Engineer: The target is a cupin domain-containing protein from Pseudomonas: MSIGQVESLDIVHVADHGIPNEEHIAIFVEQNCNLADFLLIIGLTGLEGQTTPVKDHMLWFGYEHVNEGDWIIVYTAAGSTRIQPAPDELKAPPGARVISIHWGKDHTIFQNRSLAPMIVEIGAIGLSAPPEPKFQGVSQKEKQPRLF

The starting nanobody is: QVQLQESGGGTVQPGGSLKLSCSAAPEIASRIWNMGWFRQAPGQEREFVAGIRMRKGRTYYADSVKGRFTISRDNAMNAVYLQMNSVKAEDTAVYYCAAAPGYIVVPYIEAYDYWGQGTQVTVSS

Computed backbone of the complex, before any changes:
Amino acid sequence: MSIGQVESLDIVHVADHGIPNEEHIAIFVEQNCNLADFLLIIGLTGLEGQTTPVKDHMLWFGYEHVNEGDWIIVYTAAGSTRIQPAPDELKAPPGARVISIHWGKDHTIFQNRSLAPMIVEIGAIGLSAPPEPKFQGVSQKEKQPRLF
Amino acid sequence: QVQLQESGGGTVQPGGSLKLSCSAAPEIASRIWNMGWFRQAPGQEREFVAGIRMRKGRTYYADSVKGRFTISRDNAMNAVYLQMNSVKAEDTAVYYCAAAPGYIVVPYIEAYDYWGQGTQVTVSS
Repeated sequence: MSIGQVESLDIVHVADHGIPNEEHIAIFVEQNCNLADFLLIIGLTGLEGQTTPVKDHMLWFGYEHVNEGDWIIVYTAAGSTRIQPAPDELKAPPGARVISIHWGKDHTIFQNRSLAPMIVEIGAIGLSAPPEPKFQGVSQKEKQPRLF
Repeated sequence: QVQLQESGGGTVQPGGSLKLSCSAAPEIASRIWNMGWFRQAPGQEREFVAGIRMRKGRTYYADSVKGRFTISRDNAMNAVYLQMNSVKAEDTAVYYCAAAPGYIVVPYIEAYDYWGQGTQVTVSS
């Protein structure tokens, strides 16, 4: 079974890879959507072109409605979110924006040419309540999962 | 010299069909993010007909052709096609292929950096 393609966002390129504070992922908004429905992760690309997620590299964009023609620029370094009008050079529709966000990593990622960004569209979320703050169990003589 | 090359124009009866083709020269192919078709009837301004975003294939149509015309692409050939069905007399025009490095398909001629020389479509009995 093949995984479907994300239609509303397009990862166009990774720019300035390996350059501190300059490295970023350029994402074009193909269709109106809310960024809350998406995760950005990093995948490791194998010799046969297959891509598998790398652990501990996930960015949730937060709640932001974006319109066709907007750009999302994800800097891998730390920094502040900024929303600006799209510059004239992009020949964007009226009202288009460039939304700069920062992943907050303490080092660059994409100097490793086997790594690529991936966007995941969330189809469903399973939730549990957080653990209770009180007593968390009884003494155990051997490790086992707590199924109840 | 020629950066976009159209073909497929000609004479067709009302209600008939015609397919236009446009290919991008190799030297500009990597810079093209969208392609489309405009048309110009005698004495009229050039008007948008249809466009397609080459990476994901999203299509756009002028209201006057929706349901009758279909735009498609072949990324291996850097080409787009316009299938014209149920043609009407008002479809008579010179059809121009256009291409742009901009990501958005817009109906404004100023957004397109590359243009074909045009191919005549004539709808007559």

How does it sit?

Analyst: All structures and outcomes here are unverified predictions from a structural model, and numbering is sequential along each chain. In the binder's CDR2, Arg53, Arg55 and Arg58 form salt bridges among the target's Asp10, Glu30 and Glu68. In CDR3, Tyr103 and Ile104 cover a hydrophobic patch around target Phe28, while Asp113 pairs with target Lys91.

Engineer: Does W33Y with Y103L reduce the binder's affinity?

Analyst: Yes, predicted affinity decreases. The binder's Trp33 rests on target Val12, and its Tyr103 hydrogen-bonds to Asp10 while touching Val12, Phe28 and Trp71. Leucine cannot make that bond, but the variant has no reliable placement and neither substitution is isolated.

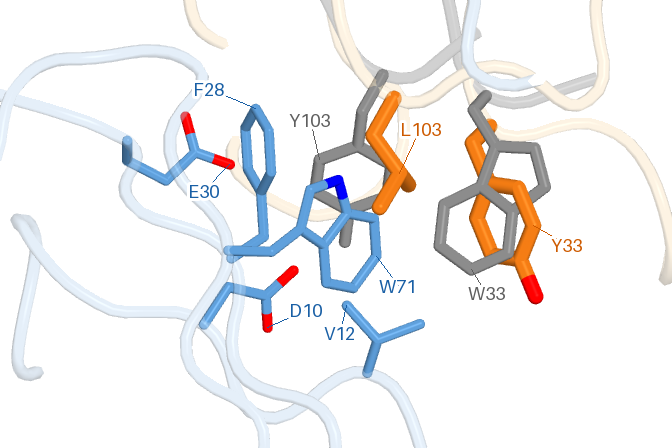
W33Y and Y103L near target Asp10, Val12, Phe28 and Trp71, with old side chains gray, new ones orange and target residues blue. Each close-up shows one of several predicted models, with close polar atoms joined by dashes; a bond that most other predictions lack is treated as absent in the text.

Engineer: I need a binder at least as good as the running best. Does R53L with Y103N clear that bar?

Analyst: No, it is predicted to fall short, with no dependable pose. Leucine cannot reproduce Arg53's salt bridges to target Glu30 and Glu68, and asparagine lacks Tyr103's ring. Either loss could matter.

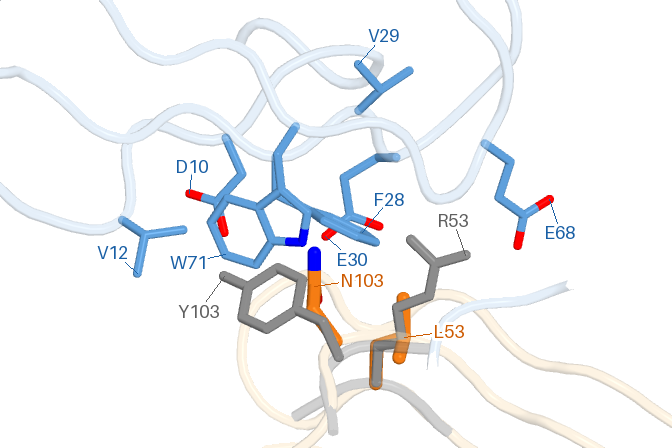
R53L and Y103N laid onto the earlier pose, near target Asp10, Phe28, Glu30 and Glu68.

Engineer: Predict the consequence of P101V for target engagement.

Analyst: Probably stronger engagement, so it becomes the running best. Neither residue at this CDR3 position touches the target consistently. Elsewhere, binder Trp33 gains contact with Phe28 and Trp71, and Tyr103 trades Trp71 for Pro93, while Arg53 and Ile104 lose some packing. Removing proline's backbone constraint may let the loop settle differently.

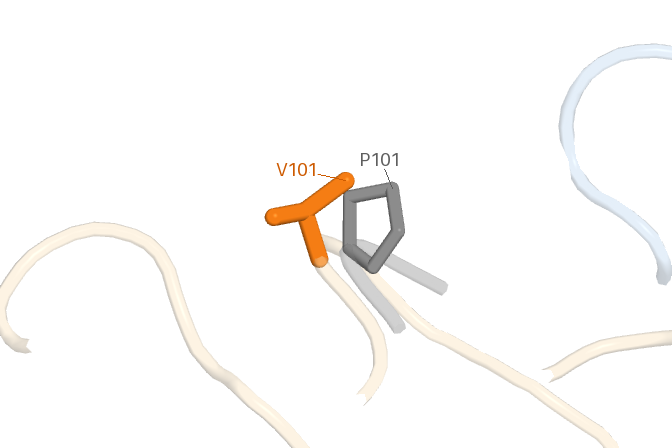
P101V, with no target residue close enough to draw.

Engineer: Does R53H reduce affinity?

Analyst: Yes, predicted affinity drops sharply, and the pose becomes uncertain. Arg53 in CDR2 bridges to target Glu30 and Glu68. Histidine is shorter and mostly neutral, so it probably serves those carboxylates poorly.

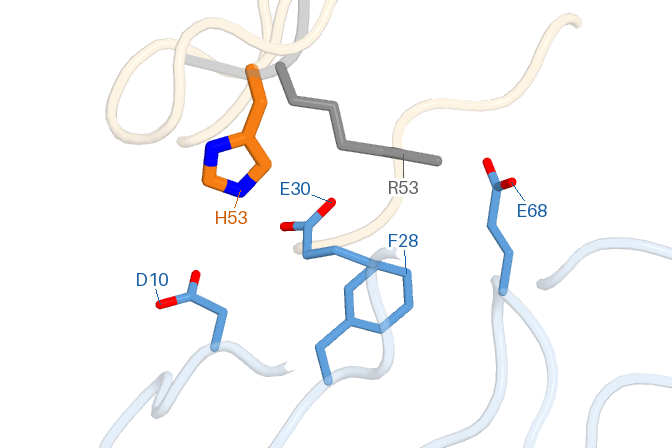
R53H near target Asp10, Phe28, Glu30 and Glu68.

Engineer: Does R55I at least match the running best?

Analyst: Yes, it is predicted to surpass it by far, and is carried forward. Arg55 touches target Val12, pairs with Asp10 and hydrogen-bonds to Ile11's backbone, whereas isoleucine makes no lasting contact. The pose shifts: binder Lys56 takes over both polar interactions, and Arg58 reaches Glu7's backbone. Trp33 leaves Phe28 and Trp71, and Arg53 releases Glu68. The gain plausibly comes from this rearrangement of CDR2.

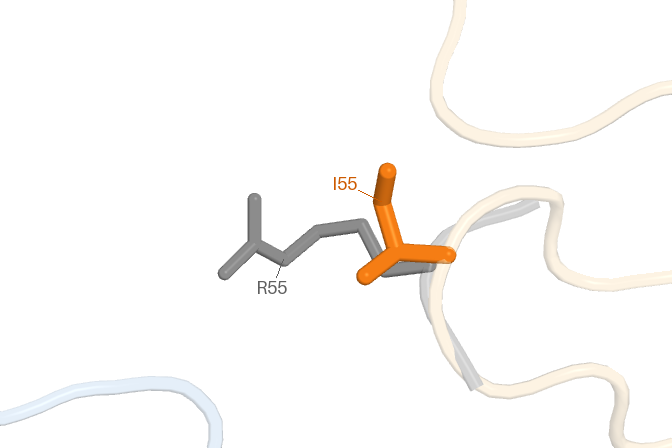
R55I with the old binder laid onto the new pose and no target residue close enough to draw.

Engineer: What should Y103S with P107K do to engagement?

Analyst: Probably weaken it greatly. Binder Pro107 only grazes target Glu68, while Tyr103 bonds to Asp10 and covers Val12, Phe28 and Trp71. Serine seems too small for that job, though with two substitutions and no trustworthy pose, the cause is uncertain.

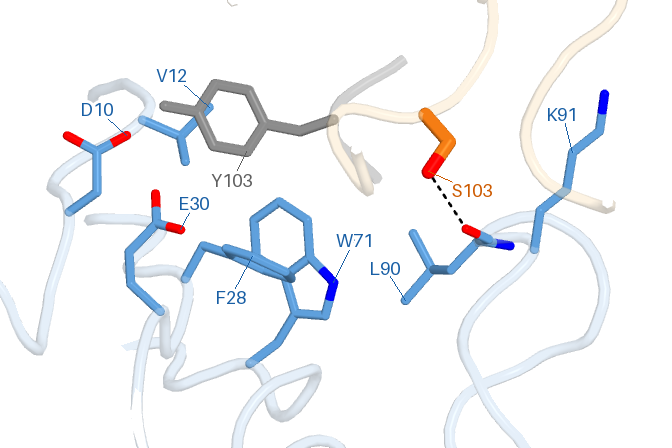
Y103S near target Asp10, Val12, Phe28 and Trp71.

Engineer: Does Y103R with D113Y reduce affinity?

Analyst: Yes, predicted affinity falls steeply, and no clear pose emerges. Arginine puts a charge where Tyr103 meets the hydrophobic patch, and tyrosine cannot keep Asp113's salt bridge to target Lys91. Both may contribute.

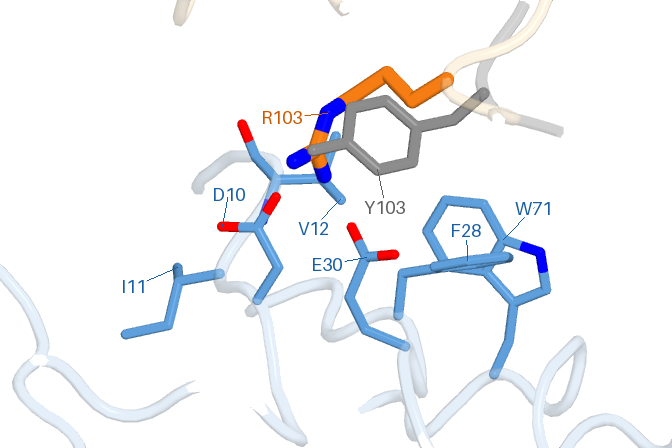
Y103R laid onto the earlier pose, near target Asp10, Val12, Phe28 and Trp71.

Engineer: Is W33S with P107K at least as good as the running best?

Analyst: Yes, it is predicted to be better, and both substitutions stay. Serine gives up Trp33's contact from CDR1 to target Val12, and Lys107 only brushes Glu68, as proline does. These contacts don't explain the gain, and neither substitution can take the credit alone. Since P107K is tolerated here, Y103S looks the likelier cause of its earlier poor showing.

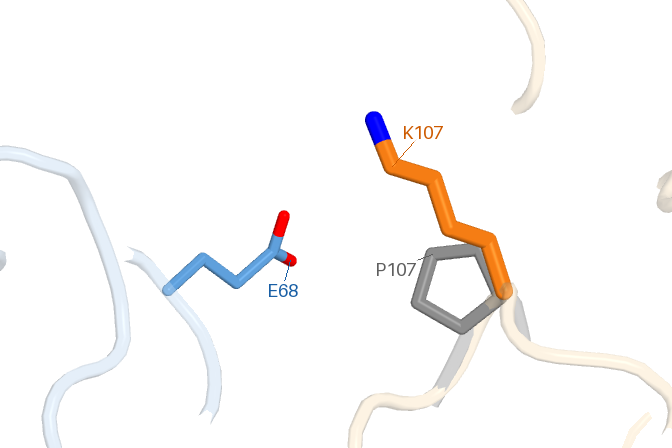
P107K beside target Glu68.

Engineer: Predict the consequence of Y103G.

Analyst: Probably much weaker engagement. Tyrosine's hydrogen bond to target Asp10 and its packing against Asp10, Val12, Phe28 and Trp71 shrink to a faint touch on Trp71. This substitution isolates position 103, and suggests that the site favors a ring for the hydrophobic surface with a hydroxyl for the acid beside it.

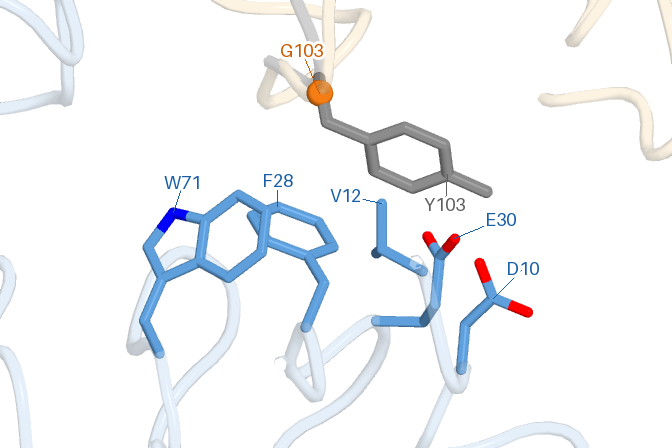
Y103G near target Asp10, Val12, Phe28 and Trp71.

Engineer: Does R58A reduce affinity?

Analyst: Yes, predicted affinity decreases. Binder Arg58 now lies against target Glu7 and Glu30, holding Glu7 by a salt bridge and a backbone hydrogen bond. Alanine keeps none of this, presumably for lack of both reach and charge.

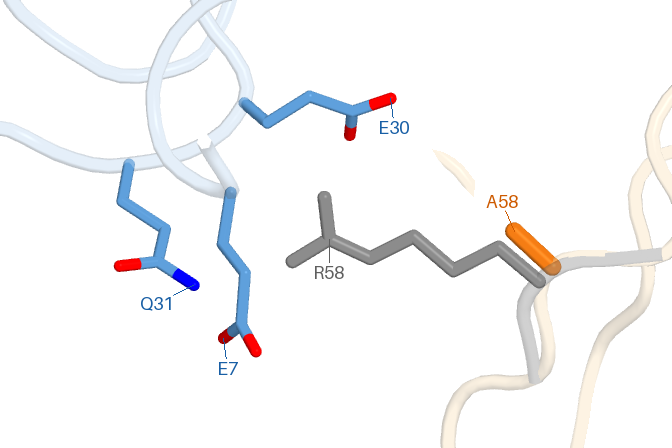
R58A near target Glu7, Glu30 and Gln31.

Engineer: Does K56N with Y108T measure up to the running best?

Analyst: No, it is predicted to fall far short. Asn56 still hydrogen-bonds to target Asp10 and Ile11's backbone, but lacks lysine's salt bridge. In CDR3, threonine loses Tyr108's contact with target Ala92, Pro93 and Pro94, a surface suited to a flat ring. The pose shifts, with binder Arg53 pairing with Asp10 and Tyr60 losing its hydrogen bond to Glu30. The two substitutions' effects cannot be separated.

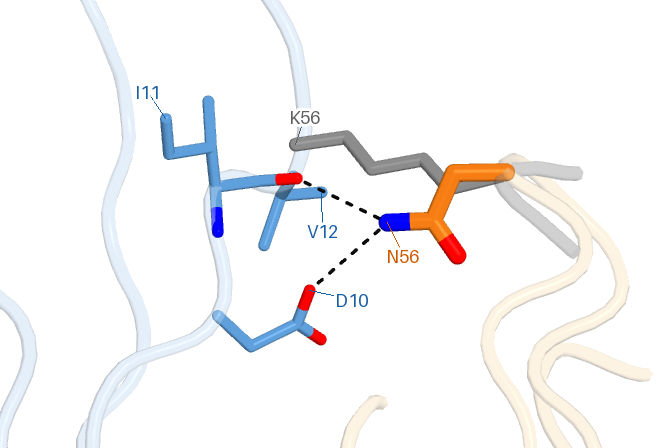
K56N with the old binder laid onto the new pose, near target Asp10, Ile11 and Val12.

Engineer: What do you expect from D113T?

Analyst: Probably weaker engagement. Asp113's salt bridge to target Lys91 becomes a hydrogen bond, and binder Val101 loses a backbone hydrogen bond to the same lysine. The negative charge may hold Lys91 in place for both interactions.

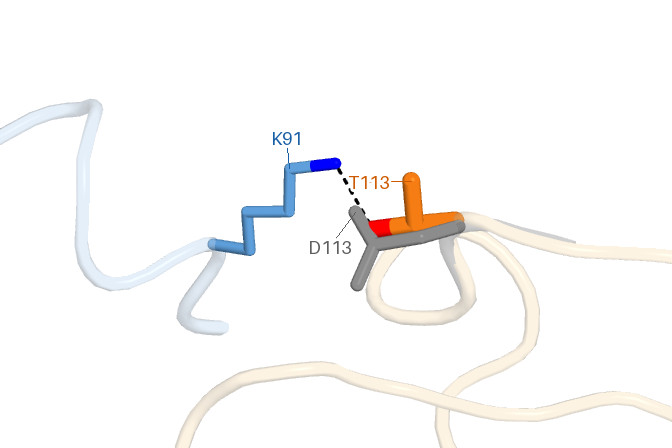
D113T beside target Lys91.

Engineer: Does I104Y reduce affinity?

Analyst: Yes, predicted affinity decreases greatly. Binder Ile104 leans on target Lys91, and tyrosine reaches Leu90 as well. Tyr108 also gains Lys91 but leaves Pro94, while Val101's backbone bond and Tyr103's packing against Asp10 disappear. The larger ring seems to displace its CDR3 neighbors.

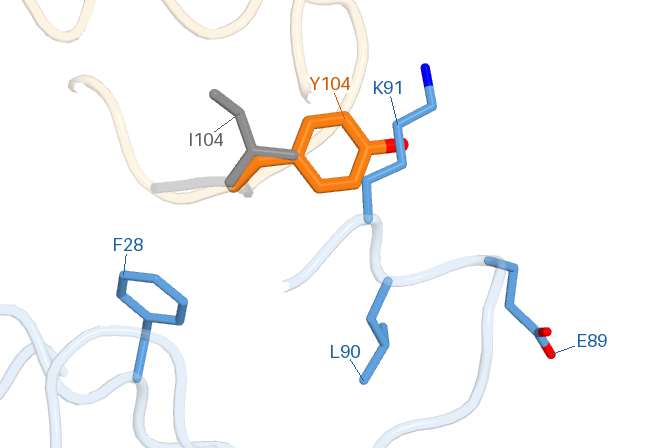
I104Y near target Phe28, Glu89, Leu90 and Lys91.

Engineer: Does V105A hold its own against the running best?

Analyst: No, it is predicted to fall short. Binder Val105 spans target Glu68 and Pro93, whereas alanine reaches only Pro93, and Tyr103 again loses its packing against Asp10. Valine's branches probably fill space that helps seat the loop.

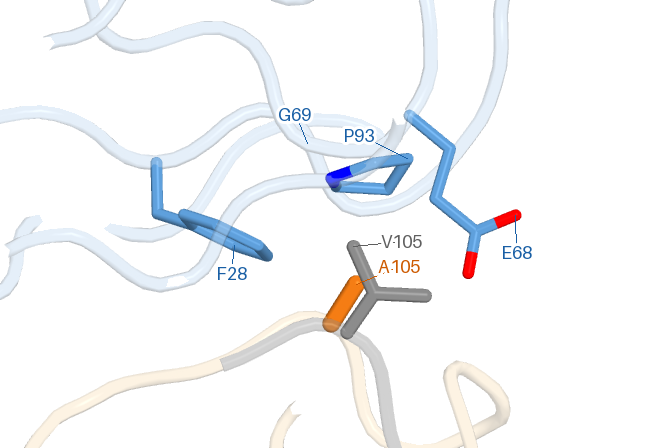
V105A near target Phe28, Glu68, Gly69 and Pro93.

Engineer: Predict the consequence of R53K.

Analyst: Probably weaker engagement. Lysine keeps Arg53's salt bridge to target Glu30, and binder Tyr108 gains contact with Lys91, so the contacts don't explain the decline. Arginine's broad guanidinium group may fit here better than either lysine or histidine.

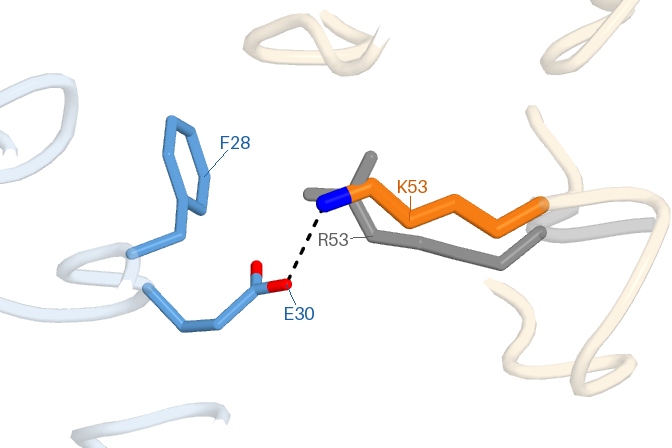
R53K near target Phe28 and Glu30.

Engineer: Which design is best overall?

Analyst: The one carrying W33S, R55I, P101V and P107K, which is predicted to be far better than the start and has a confidently modelled interface: QVQLQESGGGTVQPGGSLKLSCSAAPEIASRISNMGWFRQAPGQEREFVAGIRMIKGRTYYADSVKGRFTISRDNAMNAVYLQMNSVKAEDTAVYYCAAAVGYIVVKYIEAYDYWGQGTQVTVSS

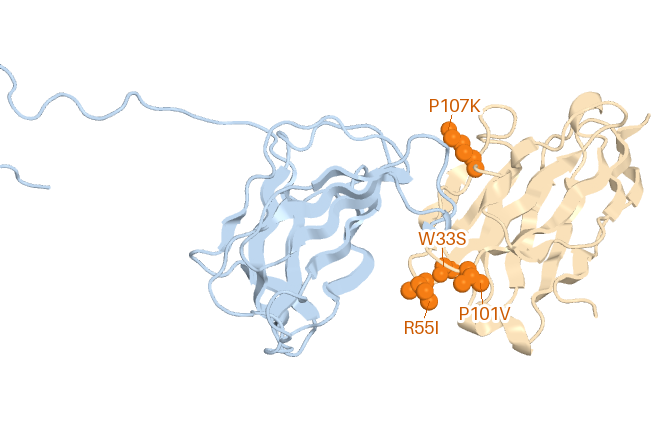
The final complex, with the target pale blue, the binder pale orange and side chains that differ from the start as orange spheres.

Engineer: What does this target want from a binder?

Analyst: The predictions favor a basic CDR2 facing the target's acids: Arg53 for Glu30, Arg58 for Glu7 and, on less direct evidence, Lys56 for Asp10. In CDR3, they favor Tyr103 across Asp10, Val12, Phe28 and Trp71, compact branched side chains at 104 and 105, and a negative charge at 113 for Lys91. Tyr108 covers the target's proline-rich loop, though its contribution is never isolated.

They disfavor stripping away Tyr103's ring, putting an aromatic at 104, trimming Val105, or replacing Arg53, Arg58 or Asp113, even when some contact survives. More positive charge is not always favored, since isoleucine outdoes arginine at 55. The room for predicted improvement lies at the interface's margins, where a substitution may help its neighbors sit better.